Mutating a minibinder against RNA 2',3'-cyclic phosphodiesterase

Target, the RNA 2',3'-cyclic phosphodiesterase from Pseudonocardiales: MRLFTALWPPREVVEALAAAVDAHPPWHPDGAWRPVDPGSWHLTLCFHGEDDAATRARELDRAFAGATAPRLRLAGTGTFPGVVWAGVAPPGALADLAVRAGADPSAFRAHLTLARRSRRDRDRPELAPGRPADRRSAPVEGRYWTPTEVLLVGSEPGGRYTPVHRVPLG

Starting minibinder, 66 residues: SRAARLLERMSPEQRIELFYELINEILDGEASEDAIEVFEILVARGPINVDVEEVQEALEELERRR

Computed backbone of the complex, before any changes:
């Protein structure tokens, strides 16, 4: 089973972001971008790959002992190849949690994926690549929250996510 | 390996951008054997902050081609 450690934003944050994205999608409306379902919106701290859930859960319990819950908000938008995302403010808000989850701090960039662009869509010339203006045309300005837990999540084919362990943040 | 040594010299931003570029090359059917090797090293090293769904799609595409 492929595992990752992540934060899920609270319902009120998800609802506010969904309204903002509906009003001003930060991607070109060319049909090539597939929006992520708001119920699946998350902030990945560390991708573990194929891993043993019981062993990983025990390691997370130890690693997060004494962790301070950060105060953060969703803010700004950006891209990686084939991905449009919402950013996190302040920029270092998730750094400690990511390191505790096992991330290499030199390979961590906090982001929440809003939309993806598949290979099939890129093979359709009429669905030209996303426009730069769409990536910046509607800045995300979310409310602050303090996460209450970190999730260890199993990833299933077809994008299904199954929580397998929860670590409370104090 | 030579690929692993090259990765050690890259910045964090460079590694993340490379990982997504390799995913896209695999999904587009354009990835060379070297590109696939680098992708597999990145996946095997684990703890990389990338979108899990994109990694899964790329791995499934590679399995289809065997």
């Amino acid at each position: 089973m492929r595992l990752f450690t992540a934060l899920w934003p609270p319902r009120e944050v998800v609802e506010a972001l969904a309204a903002a994205v509906d009003a001003h999608p930060p991607w070109h409306p060319d049909g090539a971008w597939r929006p992520v379902d708001p119920g699946s919106w998350h902030l990945t701290l560390c991708f573990h790959g194929e891993d043993d859930a019981a062993t990983r859960a025990r390691e997370l319990d130890r690693a997060f002992a004494g962790a301070t819950a950060p105060r953060l908000r969703l803010a700004g938008t950006g891209t990686f190849p084939g991905v449009v995302w919402a950013g996190v403010a302040p920029p270092g808000a998730l750094a400690d949690l990511a390191v505790r989850a096992g991330a290499d701090p030199s390979a961590f960039r906090a982001h929440l994926t809003l939309a993806r662009r598949s290979r099939r869509d890129r093979d359709r010339p009429e669905l030209a690549p996303g426009r730069p203006a769409d990536r910046r045309s509607a800045p995300v300005e979310g409310r602050y929250w303090t996460p209450t837990e970190v999730l260890l999540v199993g990833s299933e084919p077809g994008g299904r996510y199954t929580p397998v362990h929860r670590v409370p943040l104090g | 390996s030579r690929a692993a040594r090259l990765l050690e010299r890259m910045s964090p931003e460079q590694r993340i951008e490379l990982f997504y570029e390799l995913i896209n090359e695999i999904l587009d059917g354009e990835a060379s054997e070297d590109a696939i090797e680098v992708f597999e090293i990145l996946v095997a090293r684990g703890p990389i902050n990338v979108d899990v769904e994109e990694v899964q799609e790329a791995l499934e595409e590679l399995e289809r081609r065997r």

The binder's helix 2 lies on a hydrophobic target patch formed by Phe80, Pro81 and Val83, and runs toward the target's Arg117, Arg119 and Arg122. The loop before helix 4 passes target Asp104 and Thr113. Helix 4 meets target Phe4, Phe47, Arg2 and Arg116.

All structures and outcomes here are computed, and none is confirmed by experiment. Each design is made from, and compared with, the best so far, called the incumbent.

1. What does P47G do in the loop before helix 4? Result: The design ranks better and becomes the incumbent. Proline rests against target Gly102 and Ala103. Glycine gives up that packing, keeps the backbone hydrogen bond to target Asp104 and adds one to target Phe47. Unlike proline, glycine is flexible and has a backbone NH, which may help the loop pair with the target's main chain.

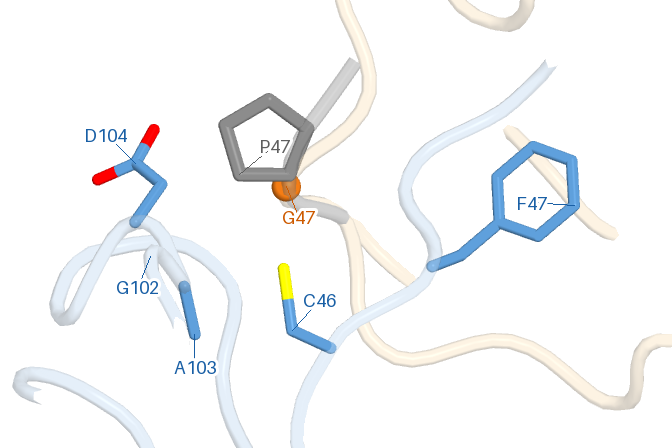
P47G, with the old side chain in gray, the new residue in orange, and target residues including Phe47, Gly102 and Asp104 in blue. Only one of the repeated predictions is pictured each time, with dashes for its possible hydrogen bonds; the text counts only contacts that most of the models share.

2. How does S11T+Y20I+G47T+V52P fare? Result: It ranks far worse. The mutations alter the binder's peripheral Ser11, Tyr20 on the hydrophobic patch, the loop glycine, and Val52 against target Phe4 and Phe47. No reliable binding arrangement is predicted, so the new contacts are unknown and no single mutation can be blamed.

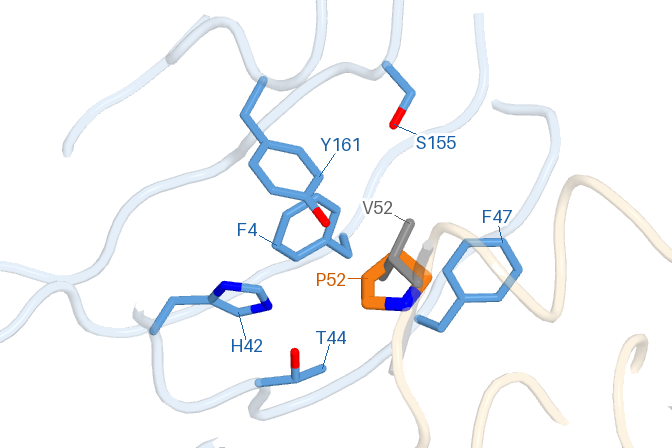
V52P beside target Phe4, Thr44, Phe47 and Tyr161.

3. What follows from Y20E in helix 2? Result: This mutation is predicted to be severely damaging. The incumbent's Tyr20 covers target Phe80, Pro81 and Val83 and hydrogen-bonds to target His111. With glutamate, the binder cannot be placed with confidence. Putting a charge where an aromatic ring meets a nonpolar surface is the likely cost.

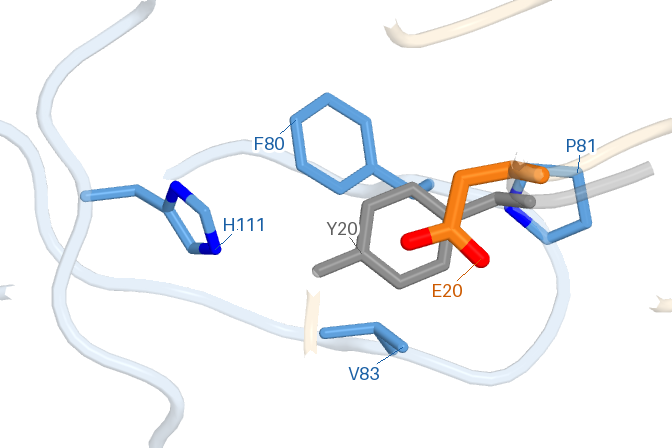
Y20E beside target Phe80, Pro81, Val83 and His111.

4. Where does Y20I+Q56E rank? Result: It ranks worse. Of the tyrosine's target partners, isoleucine retains only Pro81. In helix 4, Glu56 keeps a hydrogen bond to target Ser155 and replaces glutamine's hydrogen bond to target Arg2 with a salt bridge. That pairing looks suitable, making the lost ring the likelier cause.

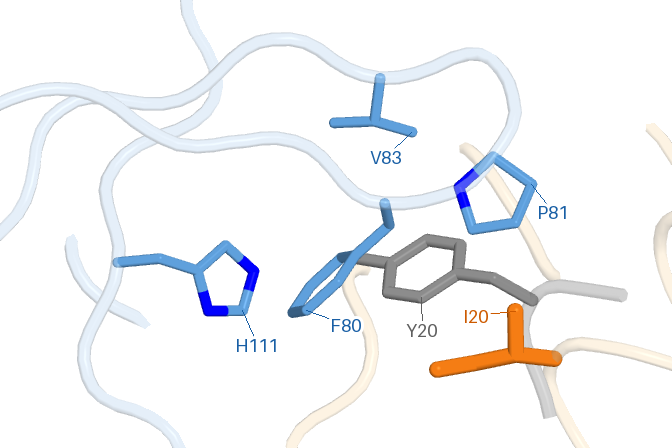
Y20I with target Phe80, Pro81, Val83 and His111.

5. What is the effect of I16A in helix 2? Result: The design ranks far worse. The binder's Ile16 nestles among target Phe80, Ala107, Phe108 and Arg109, whereas the alanine version yields no dependable complex. A methyl group is probably too small to fill this space.

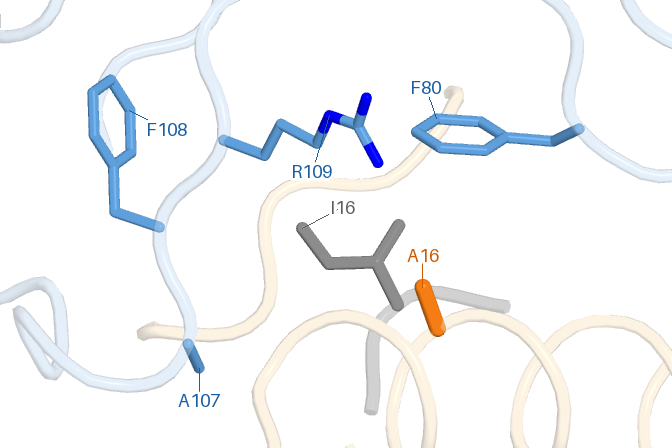
I16A among target Phe80, Ala107, Phe108 and Arg109.

6. How does I16D+Y20L+D51W+V55E compare? Result: The combination is predicted to be highly damaging. It puts charges where the binder's Ile16 and Val55 meet target phenylalanines and removes the Tyr20 ring. It also replaces the loop's Asp51, which hydrogen-bonds to target Thr113 and pairs with target Arg116. Any of these could matter, but the modelled complex is too uncertain to interpret.

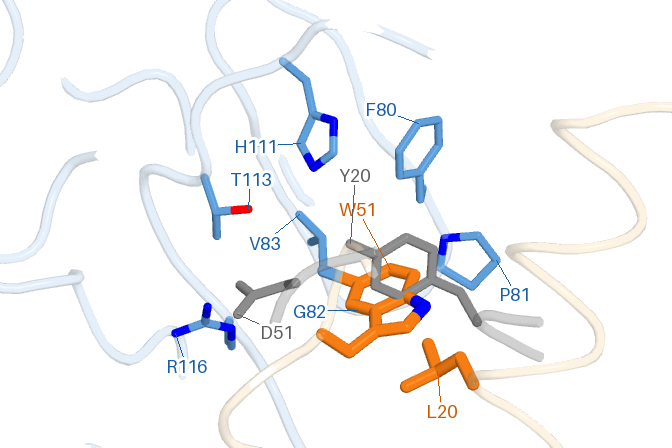
D51W+Y20L near target Phe80, Val83, Thr113 and Arg116.

7. What happens with I16H+Y20V+E53Y+E54W? Result: It ranks far worse than the incumbent. On the hydrophobic patch, binder position 16 becomes more polar and position 20 smaller. In helix 4, bulky rings replace the glutamates beside target Arg116, removing the charge behind Glu54's salt bridge. No trustworthy placement emerges, and the effects cannot be separated.

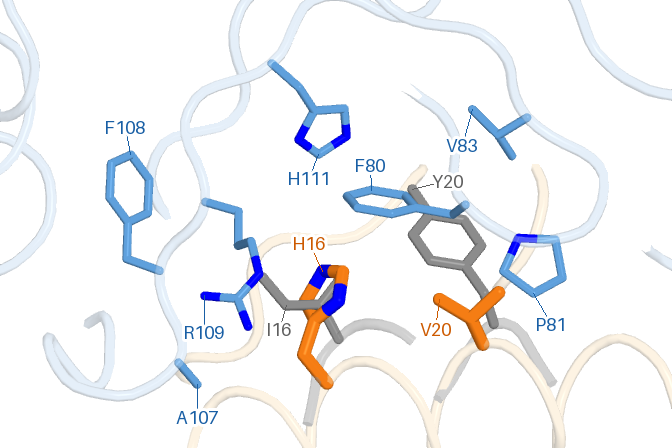
I16H+Y20V near target Phe80, Pro81, Phe108 and His111.

8. What does D28V+V52L bring? Result: The pair is predicted to be damaging. In helix 2, Val28 trades aspartate's salt bridge with target Arg117 for contact with target Arg122. Leu52 keeps valine's target partners, Phe4 and Phe47, and also reaches Arg2, Ser155 and Tyr161, while binder Asn49 loses its hydrogen bond to the backbone of target Thr44. The lost polar interactions may outweigh the wider packing.

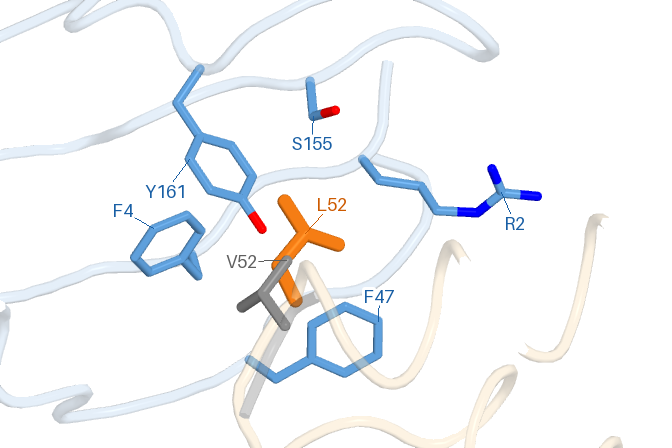
V52L among target Arg2, Phe4, Phe47, Ser155 and Tyr161.

9. How does I16F fare? Result: It ranks far better and is carried forward with P47G. Phenylalanine keeps isoleucine's contacts with target Phe80 and Arg109, though not those with Ala107 and Phe108. Binder Glu17 gains a salt bridge to target Arg109, and binder Tyr20 loses its hydrogen bond to target His111. These exchanges do not explain so large a gain, but the ring may fill the space beside target Phe80 more fully.

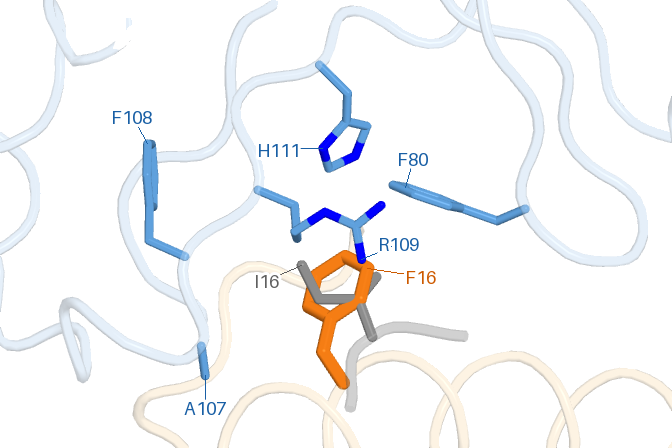
I16F beside target Phe80, Ala107, Arg109 and His111.

10. What follows from F16W+N24D+E53A+E54M? Result: The prediction is that this set is strongly damaging. Trp16 touches the same target residues as phenylalanine, and Asp24 in helix 2 swaps contact with target Pro81 for a salt bridge to target Arg122. Ala53 still meets target Arg116, but Met54 loses its salt bridge there and keeps only target Val83. An oversized ring or the reduced hold on that arginine could be responsible, though neither is tested alone.

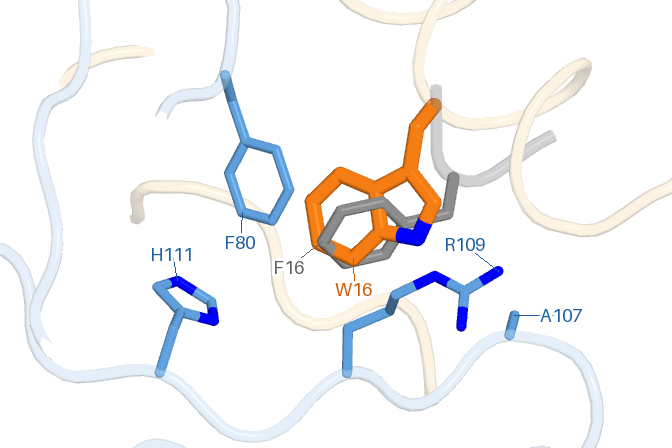
F16W beside target Phe80, Ala107, Arg109 and His111.

11. Where does F16I+V52P rank? Result: It ranks worse. Ile16 recovers its earlier contacts. Pro52, at the start of helix 4, stays against target Phe4 and Phe47 and adds Thr44, but leaves Ser155 and Tyr161. Given design 9, giving up the phenylalanine could account for the decline, so the proline's own effect is unclear.

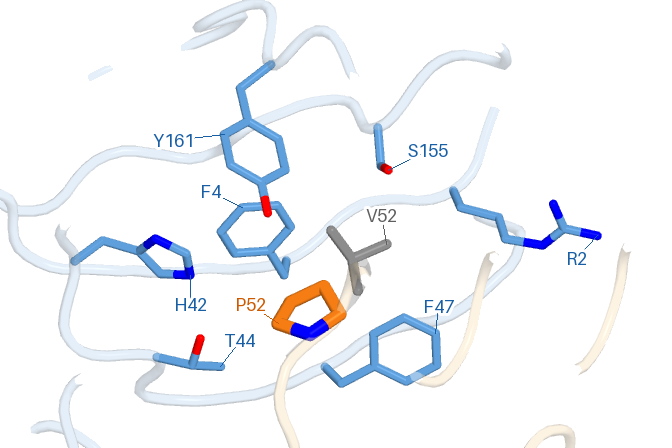
V52P with target Phe4, Thr44, Phe47, Ser155 and Tyr161.

12. What is the effect of N24D+Q56E? Result: The pair is predicted to be advantageous, and both mutations join the incumbent. Asp24 keeps asparagine's contact with target Pro81 and adds salt bridges to target Arg117 and Arg119. Glu56 preserves the hydrogen bond to target Ser155 and pairs with target Arg2. Each amide becomes an acid of similar shape near arginine, which suggests better charge matching, although their separate contributions are unknown.

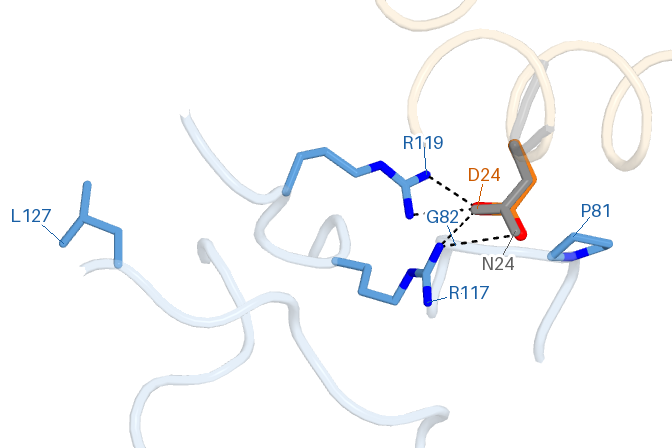
N24D near target Pro81, Arg117 and Arg119.

13. How does E17A+V52P+E53Q+E54L compare? Result: It ranks better and takes over as the incumbent. Binder position 17 has no lasting target contact before or after. Pro52 sits on target Phe4 and Thr44, giving up Phe47, Ser155 and Tyr161. Gln53 and Leu54 still touch target Arg116 without their former salt bridges, and binder Asp51 now pairs with it instead. The binder's Phe16 and Tyr20 both gain contact with target His111. Proline often suits a helix's first turn, and leucine may suit neighbouring target Val83, but the credit belongs to the set.

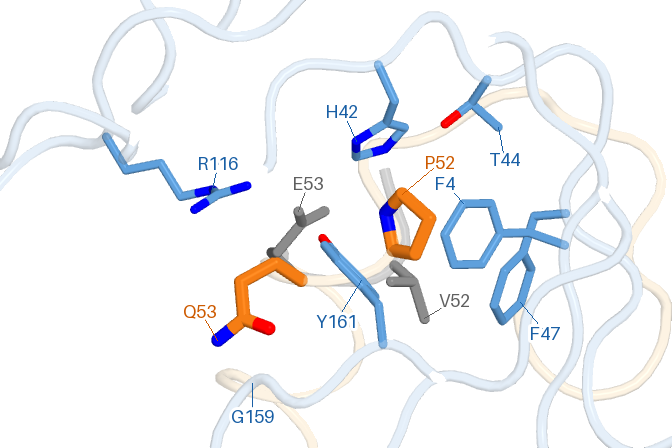
V52P+E53Q near target Phe4, Thr44, Arg116 and Tyr161.

14. What does D24L do? Result: The design ranks far worse. Leucine still lies against target Pro81 but cannot form the incumbent's salt bridges with target Arg117 and Arg122. The binder's Phe16 and Tyr20 also lose touch with target His111. The aspartate's charge therefore seems to help seat helix 2.

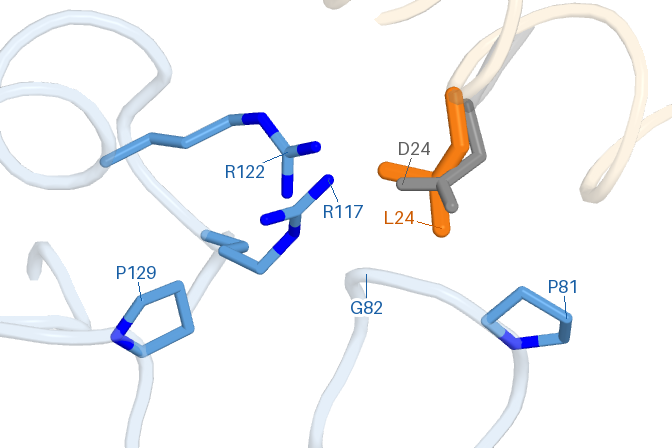
D24L near target Pro81, Arg117 and Arg122.

15. What happens with D28E+E60V? Result: The pair is predicted to be tolerated, ranking about the same, and the incumbent stays. Binder position 28 remains acidic and shifts its salt bridge from target Arg122 to Arg117. In helix 4, Val60 keeps contact with target Pro157 but loses the hydrogen bond to the backbone of target Gly158. These changes may be minor, or they may offset each other.

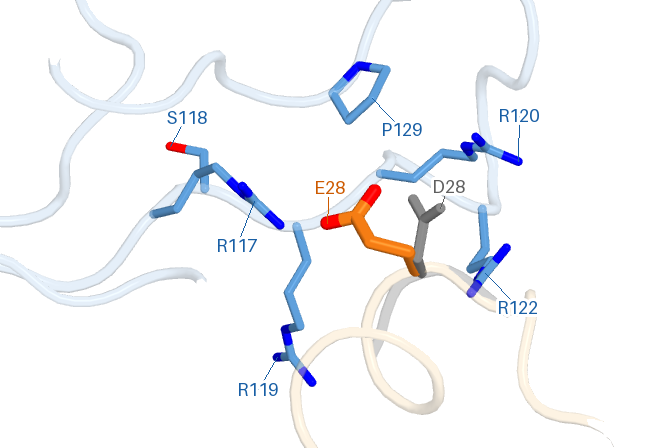
D28E near target Arg117, Arg119 and Arg122.

16. How does E13H+G47M fare? Result: It ranks worse. In helix 2, His13 loses glutamate's contact with target Ser106, and Met47 loses glycine's backbone hydrogen bonds to target Phe47 and Asp104. Neither finds a stable partner. Binder Ala44 and Asn49 make new hydrogen bonds to the target's backbone, suggesting that the loop shifts to accommodate methionine, though either mutation could cause the decline.

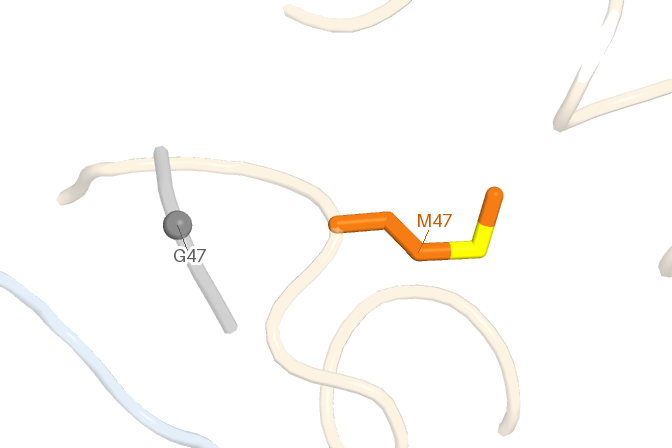
G47M, with the old binder laid onto the new pose and no target residue near enough to draw.

The best design overall is design 13, which carries I16F+E17A+N24D+P47G+V52P+E53Q+E54L+Q56E. It ranks far better than the start, and its interface is predicted with confidence.

Final sequence: SRAARLLERMSPEQRFALFYELIDEILDGEASEDAIEVFEILVARGGINVDPQLVEEALEELERRR

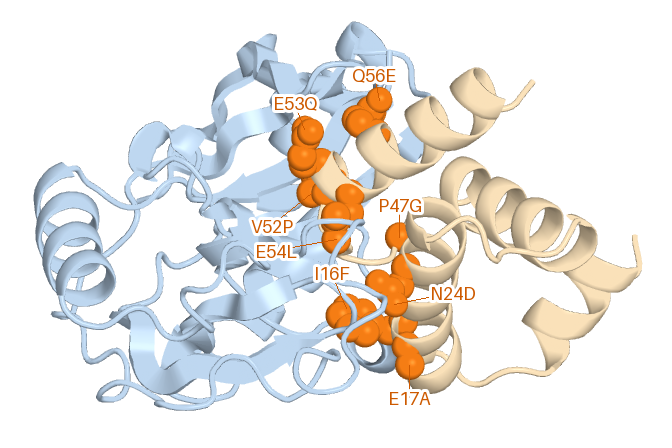
The final complex, with the target in pale blue, the binder in pale orange and the side chains that differ from the start as orange spheres.

Against this target, the predictions favor aromatic side chains on helix 2, facing the patch around target Phe80. Phenylalanine is the best residue tried at binder position 16, well ahead of isoleucine, which is itself well ahead of alanine. Tyrosine is favored at binder position 20. Every design that replaces it ranks worse, although only glutamate is tested alone.

They also favor acids facing the target's arginines: binder Asp24 and an acid at position 28 toward target Arg117 and Arg122, binder Asp51 toward target Arg116, and binder Glu56 toward target Arg2. Of these, only Asp24 is supported by a single mutation. In the loop, glycine at position 47 is preferred, apparently because it lets the backbones pair. Pro52, Gln53 and Leu54 are favored at the start of helix 4 only as a group with Ala17.

The predictions argue most clearly against a very small side chain at binder position 16, a negative charge at 20 and a hydrophobic replacement for the acid at 24. Less certainly, they discourage polar residues or tryptophan at 16 and larger side chains at 47.